# Mutating a minibinder against a MoaD/ThiS family protein

The target was a MoaD/ThiS family protein from Nitrospirota.

Target sequence: MITIRVYGQTLLSCVEDPEIQCELDRPVLTVRDLLEAQADRLGSNILEFMRKSELLVTVNQKVSTLETKVKDGDVVKLTHQFHPQHDGALWHNP

Starting binder sequence: SMSDEVEEDLKAPMRDGNPPAIVVDLIAGAYGEENARPIRERIRRLAPRLSRAELYREILRLNRQLVRRLRAQ

Predicted structure:
């Protein structure tokens, strides 16, 4: 069983249930595959954020990507990520 | 508690060496952009003068401060 959790005001306004538990129906899934399979429960706005690269994804508290593979017992957390507000070049740390 | 849960969600990316900007994005996800904006601006101003470790500590301090303000409402 995989848990999907939605965080933050922007994404919470787009879902009816901020925590969804789902079962793998295939042996290998990416985060992208998982979110697409749960589209009816997550809603079209979450999928639009995904297509626009506006989701910050963590898997078991590790910052991850939509291409990260998930396994039974994983917790996938979704947070809205601003475009284009990453000024990480100005926030560099050695 | 709920505030402890968010704090732990910040510390894990810090241990992984994620940029402070990414860690602030997690605060914005948890509490909304309006609440996170002052933290983002503070951290942005401090970044040229502080190490990553010092920035992480300041992020945690500001997150705790934000949580206290939200609870007082």

Every structure and binding outcome here is a computer prediction, not a measurement.

## Asp25Asn and Ile43Thr

Asp25Asn in the binder's helix 2 and Ile43Thr in helix 3 left predicted binding about the same. Neither design could be placed reliably on the target, so the starting sequence remained the template, the best design so far and the base for the next variant.

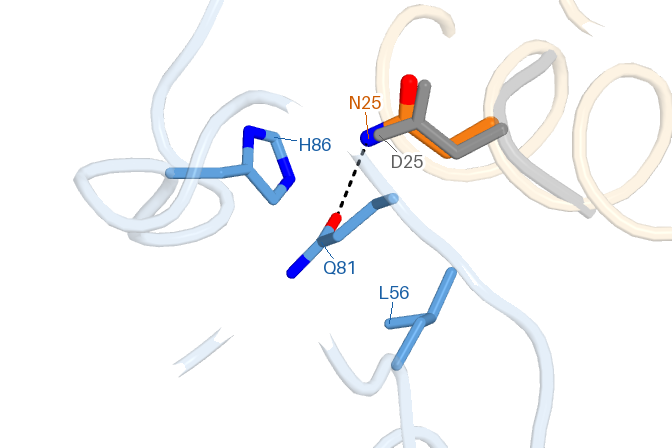
Asp25Asn, with the old side chain in gray, the new one in orange, and target residues Leu56, Gln81 and His86 in blue. The close-ups each come from a single predicted structure, whose polar contacts are dashed; the text counts only contacts that most of the models share.

## Ala21Ile and Asp25Ser

Two helix 2 mutations, Ala21Ile and Asp25Ser, gave a poorer predicted binder and were dropped. There was still no dependable pose to explain the result.

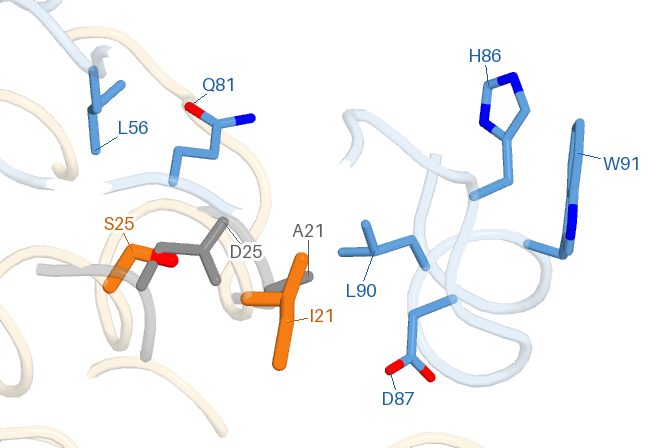
Ala21Ile and Asp25Ser with target residues including Gln81, His86 and Trp91.

## Ala30Phe

Ala30Phe, in helix 2, was predicted to improve binding greatly. The binder now took up a defined position, with Phe30 against the target's Tyr7 and Thr79. An aromatic ring offers much more surface than alanine's methyl group, and it probably anchored the helix on these strand residues. This variant became the template.

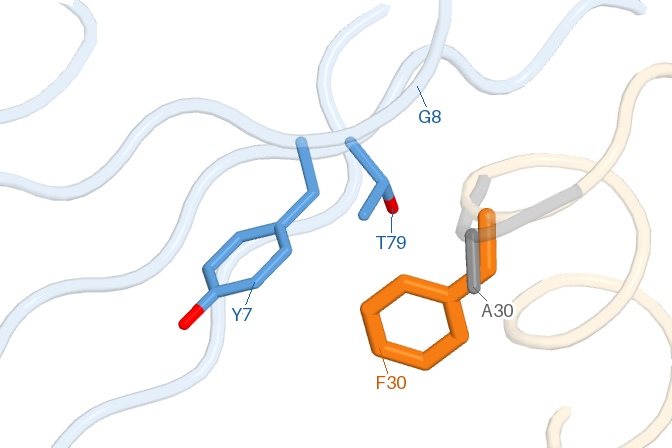
Ala30Phe with the target's Tyr7, Gly8 and Thr79.

## Pro13Ile and Leu26Phe

Combining Pro13Ile in helix 1 with Leu26Phe in helix 2 made a better predicted binder. Ile13 lay against the target's Val63, as proline had. Leu26 had reached only the target's Leu56, whereas Phe26 also covered Thr58 and Val63. Fuller burial of this largely nonpolar patch, or removing a proline from a helix, may have outweighed the loss of Ile22's contact with target Val63 and Asp25's hydrogen bond to target Gln81. Both mutations were kept.

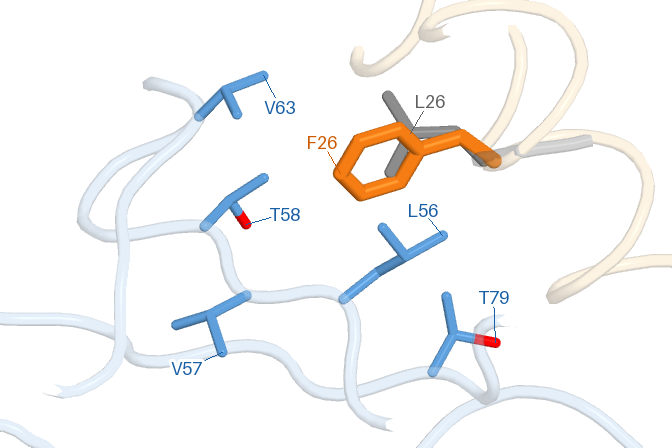
Leu26Phe with target residues including Leu56, Thr58 and Val63.

## Phe30Tyr and Ser51Tyr

Phe30Tyr in helix 2 and Ser51Tyr in a loop were together predicted to strengthen binding. Tyr30 preserved the ring's packing against the target's Tyr7 and Thr79, while Tyr51 grazed target Asn93 where serine had made no lasting contact. The binder's Asp25 also regained its hydrogen bond to target Gln81 and rested against it. Both mutations entered the template, though neither can be credited alone.

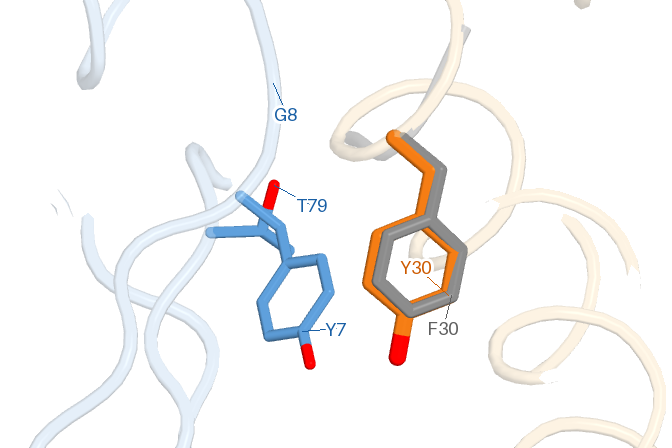
Phe30Tyr with the target's Tyr7, Gly8 and Thr79.

## Gly29Gln and Ala47Asn

With Gly29Gln in helix 2 and Ala47Asn in helix 3, the variant was a far poorer predicted binder and was discarded. It no longer docked reliably. Gly29 had made a backbone hydrogen bond to the target's Thr79, while Ala47 had only brushed target Trp91, His92 and Asn93. A likely explanation is that such a close backbone approach left no room for glutamine.

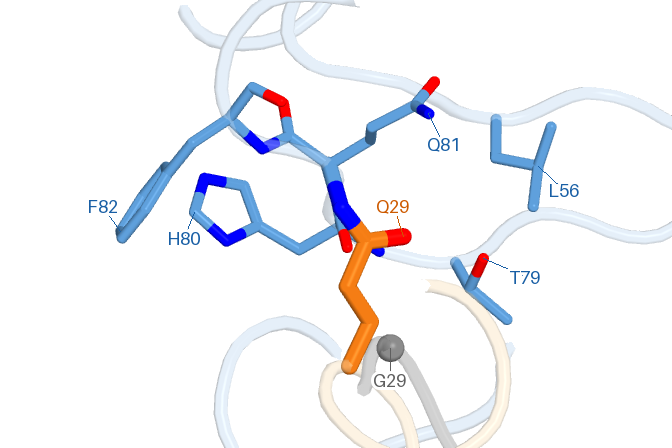
Gly29Gln with target residues including Leu56, Thr79 and His80.

## Ile13Leu and Tyr51Ser

Ile13Leu in helix 1, paired with the loop reversion Tyr51Ser, was predicted to impair binding, so the template stood. Isoleucine had sat against the target's Val63, but leucine only skimmed it, Thr58 and Gln61, suggesting that side-chain shape mattered. Ser51 lost the faint contact with target Asn93, and Asp25 lost its packing with target Gln81 and hydrogen bond to His86.

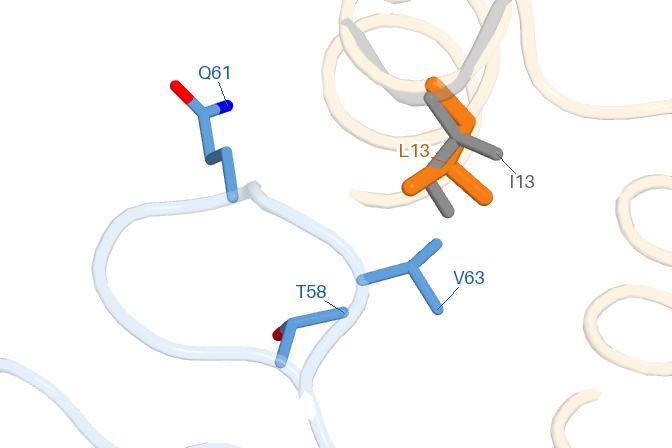
Ile13Leu with the target's Thr58, Gln61 and Val63.

## Ala21Leu and Phe26Glu

The helix 2 pair Ala21Leu and Phe26Glu was predicted to weaken binding sharply and was rejected. The binder adopted a different pose, and position 21 lost its contact with the target's Trp91. Glu26 still met target Leu56 and hydrogen-bonded to Thr79, but no longer covered Thr58 or Val63. Burying a carboxylate is costly, and this patch probably offered too little in return.

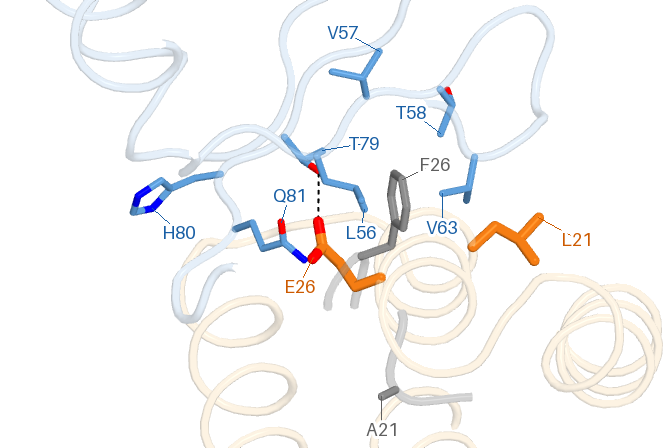
Phe26Glu and Ala21Leu with target residues including Leu56, Thr58, Val63 and Thr79.

## Asp25Glu and Arg52Gln

Asp25Glu in helix 2 and Arg52Gln in helix 4 produced a poorer predicted binder. Aspartate had hydrogen-bonded to the target's Gln81 and His86, whereas glutamate leaned on His83 instead, so the same charge on a longer side chain may have fitted less well. Gln52 also gave up arginine's contact with target Asn93. Neither mutation was kept.

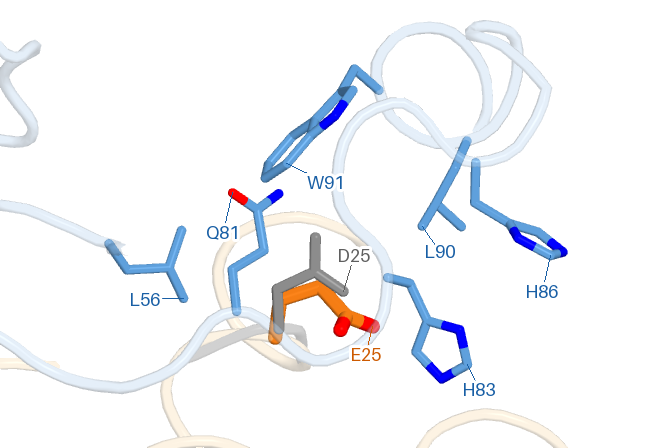
Asp25Glu with target residues including Gln81, His83 and His86.

## Ala47Ser and Tyr51Leu

Ala47Ser in helix 3 and Tyr51Leu in the following loop made little difference to predicted binding, and the template stayed. Ser47 gained a backbone hydrogen bond to the target's Asn93, while position 51 lost its light touch there and Asp25 lost its bond to target His86. These changes may have offset one another.

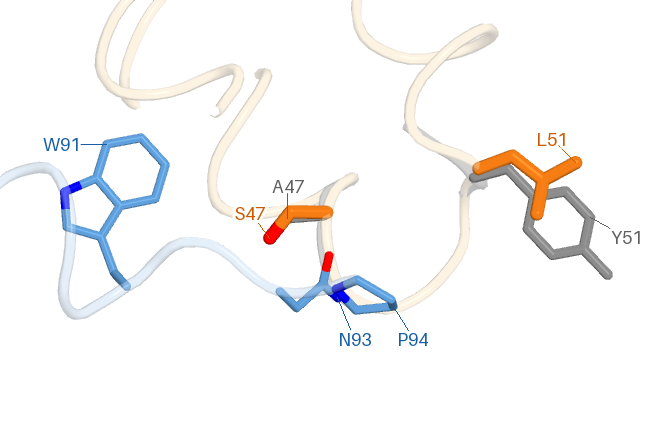
Ala47Ser and Tyr51Leu with the target's Trp91, Asn93 and Pro94.

## Asn18Ile and Phe26Tyr

The loop mutation Asn18Ile, together with Phe26Tyr in helix 2, gave a much poorer predicted binder and was not retained. Position 18 still met the target's Val63, but Tyr26 held only Leu56 and Thr58, perhaps because its hydroxyl suited the nonpolar patch badly. The binder's Arg40 also lost its hydrogen bond to target His83. New contacts from Asp16, Pro19 and Ile22 to target Val63, Trp91 and His86, respectively, did not compensate.

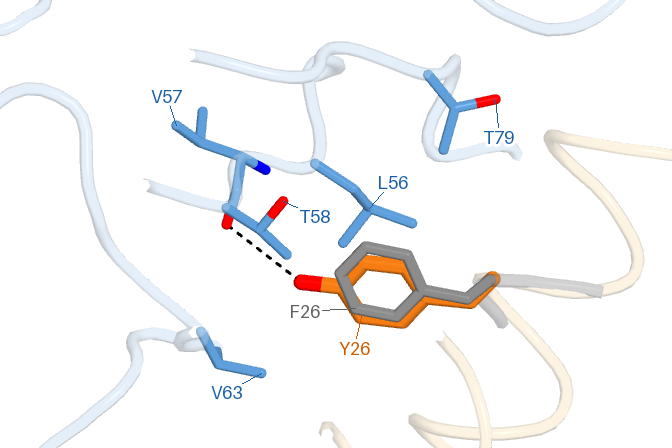
Phe26Tyr with target residues including Leu56, Thr58 and Val63.

## Asp16Gln

After Asp16Gln in helix 1, predicted binding was essentially unchanged. A salt bridge to the target's Lys62 gave way to packing against that lysine and hydrogen bonds to the backbone of Gln61 and Val63. The trade appeared roughly even, and the template kept aspartate.

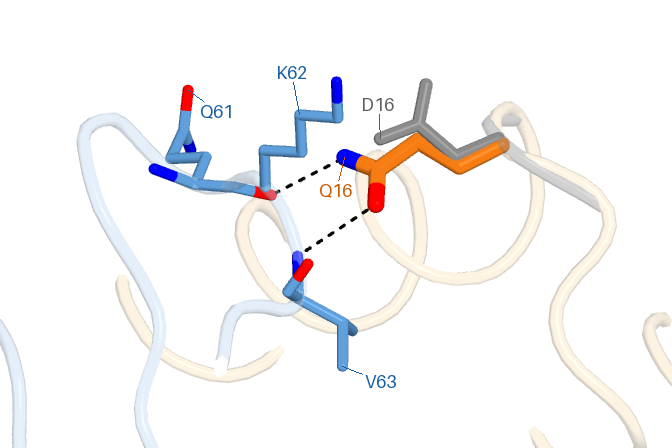
Asp16Gln with the target's Gln61, Lys62 and Val63.

## Glu5Leu and Ala47Asn

Glu5Leu in helix 1 and Ala47Asn in helix 3 were predicted to weaken binding and were set aside. Leucine could not replace glutamate's hydrogen bond to the target's Tyr7, and Asn47 lost alanine's glancing contacts with target residues 91 to 93. Asp25 also let go of target Gln81. Any of these losses could have contributed.

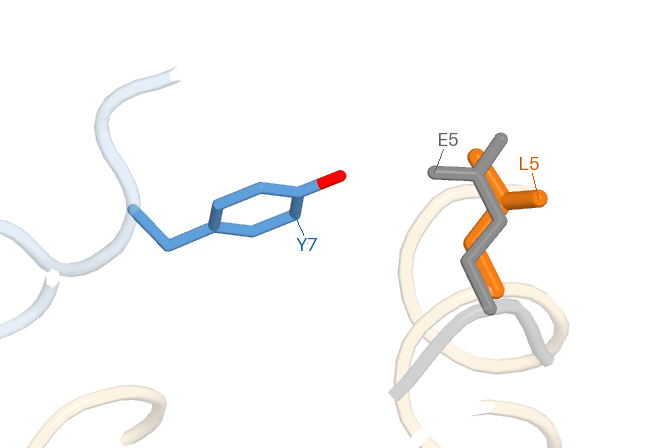
Glu5Leu with the target's Tyr7.

## Asp25Asn and Tyr51Ser

Pairing Asp25Asn in helix 2 with Tyr51Ser in the loop yielded a poorer predicted binder, leaving the template in place. Asn25 only grazed the target's Leu56 and Gln81, without aspartate's hydrogen bonds, and Ser51 no longer reached Asn93. The pose shifted, and Glu33 and Arg40 lost their hydrogen bonds to target His83. Aspartate's charge may help hold a pose that had not yet formed when Asp25Asn was first tried.

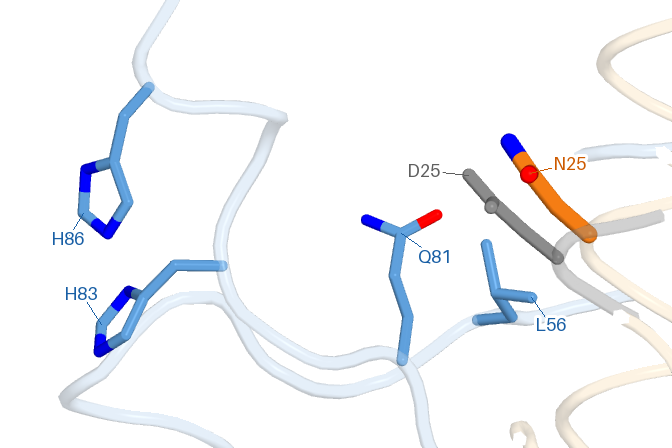
Asp25Asn with the target's Leu56, Gln81, His83 and His86.

## Arg40Asn and Leu55Ser

Arg40Asn in helix 3 and Leu55Ser in helix 4 were predicted to impair binding severely. Arginine had hydrogen-bonded to the target's His83 and lain against both His83 and Trp91, while asparagine, probably too short, made no stable contact. Ser55 lost a marginal contact with target Asn93, and Glu33 stopped packing against target His83. Both mutations were dropped.

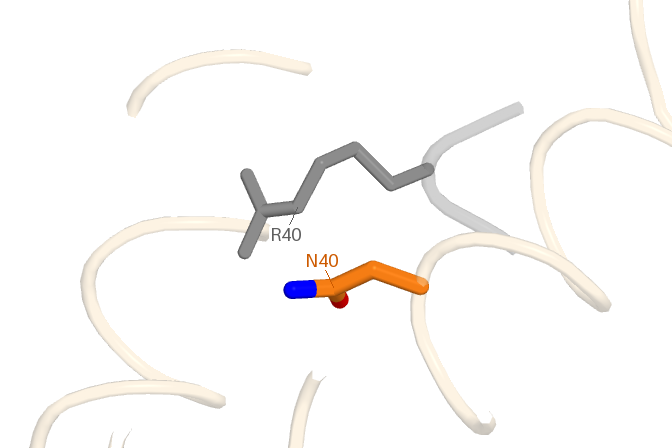
Arg40Asn, with the old binder overlaid on the new pose and no target residue near enough to draw.

## Glu5His

On its own, Glu5His in helix 1 made a far poorer predicted binder and was rejected. The hydrogen bond to the target's Tyr7 disappeared, as did Asp25's packing with target Gln81 and Arg40's bond to target His83. A carboxylate is a good partner for a tyrosine hydroxyl, which may explain the preference for glutamate. The contacts do not clearly explain why histidine fared worse than the leucine variant.

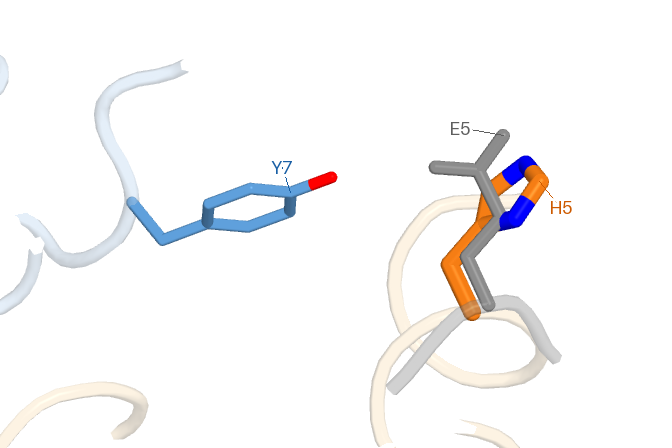
Glu5His with the target's Tyr7.

## Asn18Glu and Arg52Leu

Asn18Glu in a loop and Arg52Leu in helix 4 were predicted to weaken binding greatly, and neither was kept. Position 18 stayed against the target's Val63, but Leu52 lost arginine's contact with Asn93. Asp25 parted from target Gln81 and Tyr30 from target Thr79, while Phe26 and Ala28 picked up target Thr79 and Phe82. This wider rearrangement may account for the large decline.

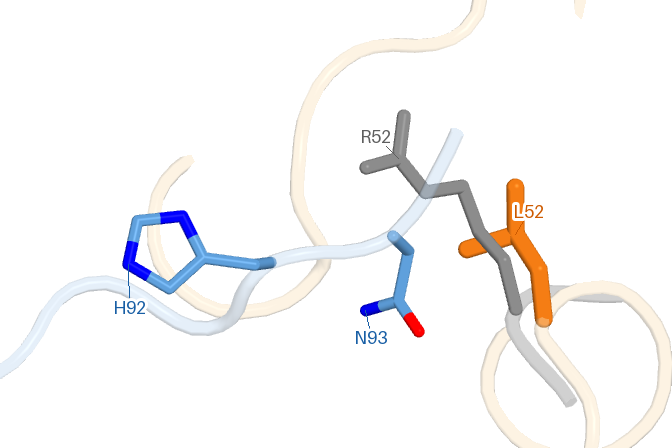
Arg52Leu with the target's His92 and Asn93.

## Pro19Lys and Glu33Pro

With Pro19Lys in a loop and Glu33Pro in helix 3, predicted binding held about level, and the template was unchanged. Lys19 lost a faint contact with the target's Leu90, and Pro33 kept Phe82 but released His83. Asp25 lost its packing with target Gln81 and bond to His86, and Arg40 its bond to target His83. Those histidine hydrogen bonds were apparently dispensable here.

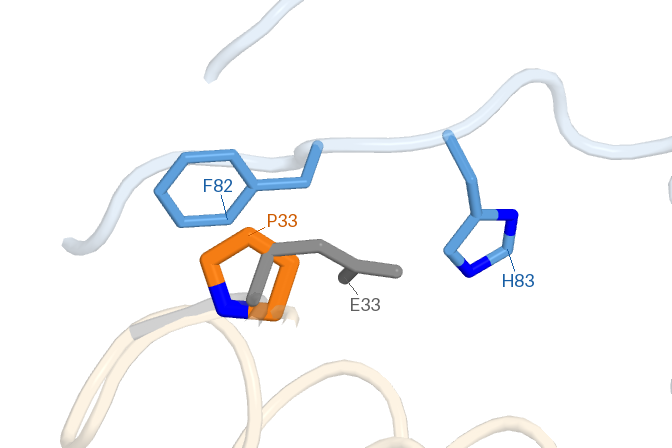
Glu33Pro with the target's Phe82 and His83.

## Ala12Pro and Ala28Leu

Ala12Pro in helix 1 and Ala28Leu in helix 2 were predicted to impair binding and were not adopted. Pro12 still rested on the target's Gln61, and Leu28 merely brushed His83 as well as Phe82. The binder gained contacts with target Gln61 and Trp91 elsewhere, but Glu33 and Arg40 loosened their hold on target His83. Proline may have strained helix 1, though the contacts do not settle the cause.

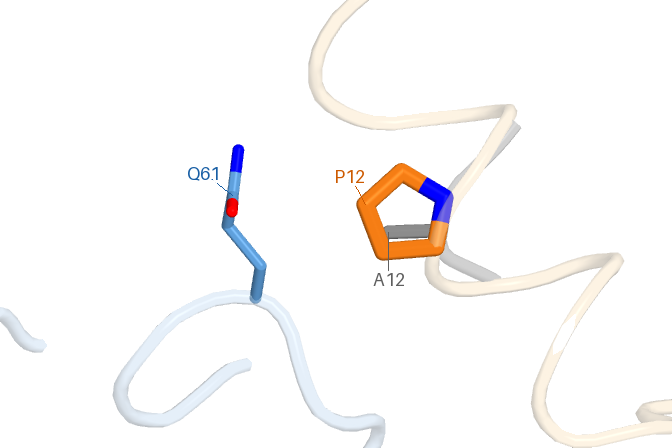
Ala12Pro with the target's Gln61.

## The final design and what this target wants

The best design was the variant that introduced Phe30Tyr and Ser51Tyr. It was a far better predicted binder than the start, from which it differed by Pro13Ile, Leu26Phe, Ala30Tyr and Ser51Tyr.

Final binder sequence: SMSDEVEEDLKAIMRDGNPPAIVVDFIAGYYGEENARPIRERIRRLAPRLYRAELYREILRLNRQLVRRLRAQ

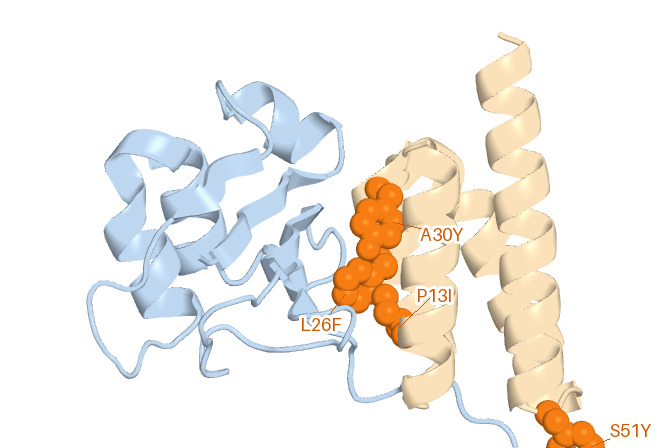
The final complex, with the target in pale blue, the binder in pale orange and side chains that differ from the start as orange spheres.

The predictions favored aromatic rings on helix 2, laid against the target's strands. A ring at binder position 30, meeting target Tyr7 and Thr79, gave the only gain traced to a single mutation. Phenylalanine at 26 covered target Leu56, Thr58 and Val63, supported by isoleucine at 13, while glycine at 29 probably let the helix come close to target Thr79.

Around that center, the predictions favored polar side chains of the right reach: Glu5 for target Tyr7, Asp25 for target Gln81, Arg40 for target His83 and Trp91, and Arg52 for target Asn93. Binder Asp9, never varied, formed a salt bridge with target Lys77, and binder Ala21, Ile43 and Arg44 gathered around target Trp91. Positions 16, 19, 33, 47 and 51 tolerated certain replacements.

Although most of the evidence came from paired mutations, the predictions argued against bulk at 29, a charge or hydroxyl at 26, replacing the acidic residues at 5 and 25, and shortening the arginines at 40 and 52.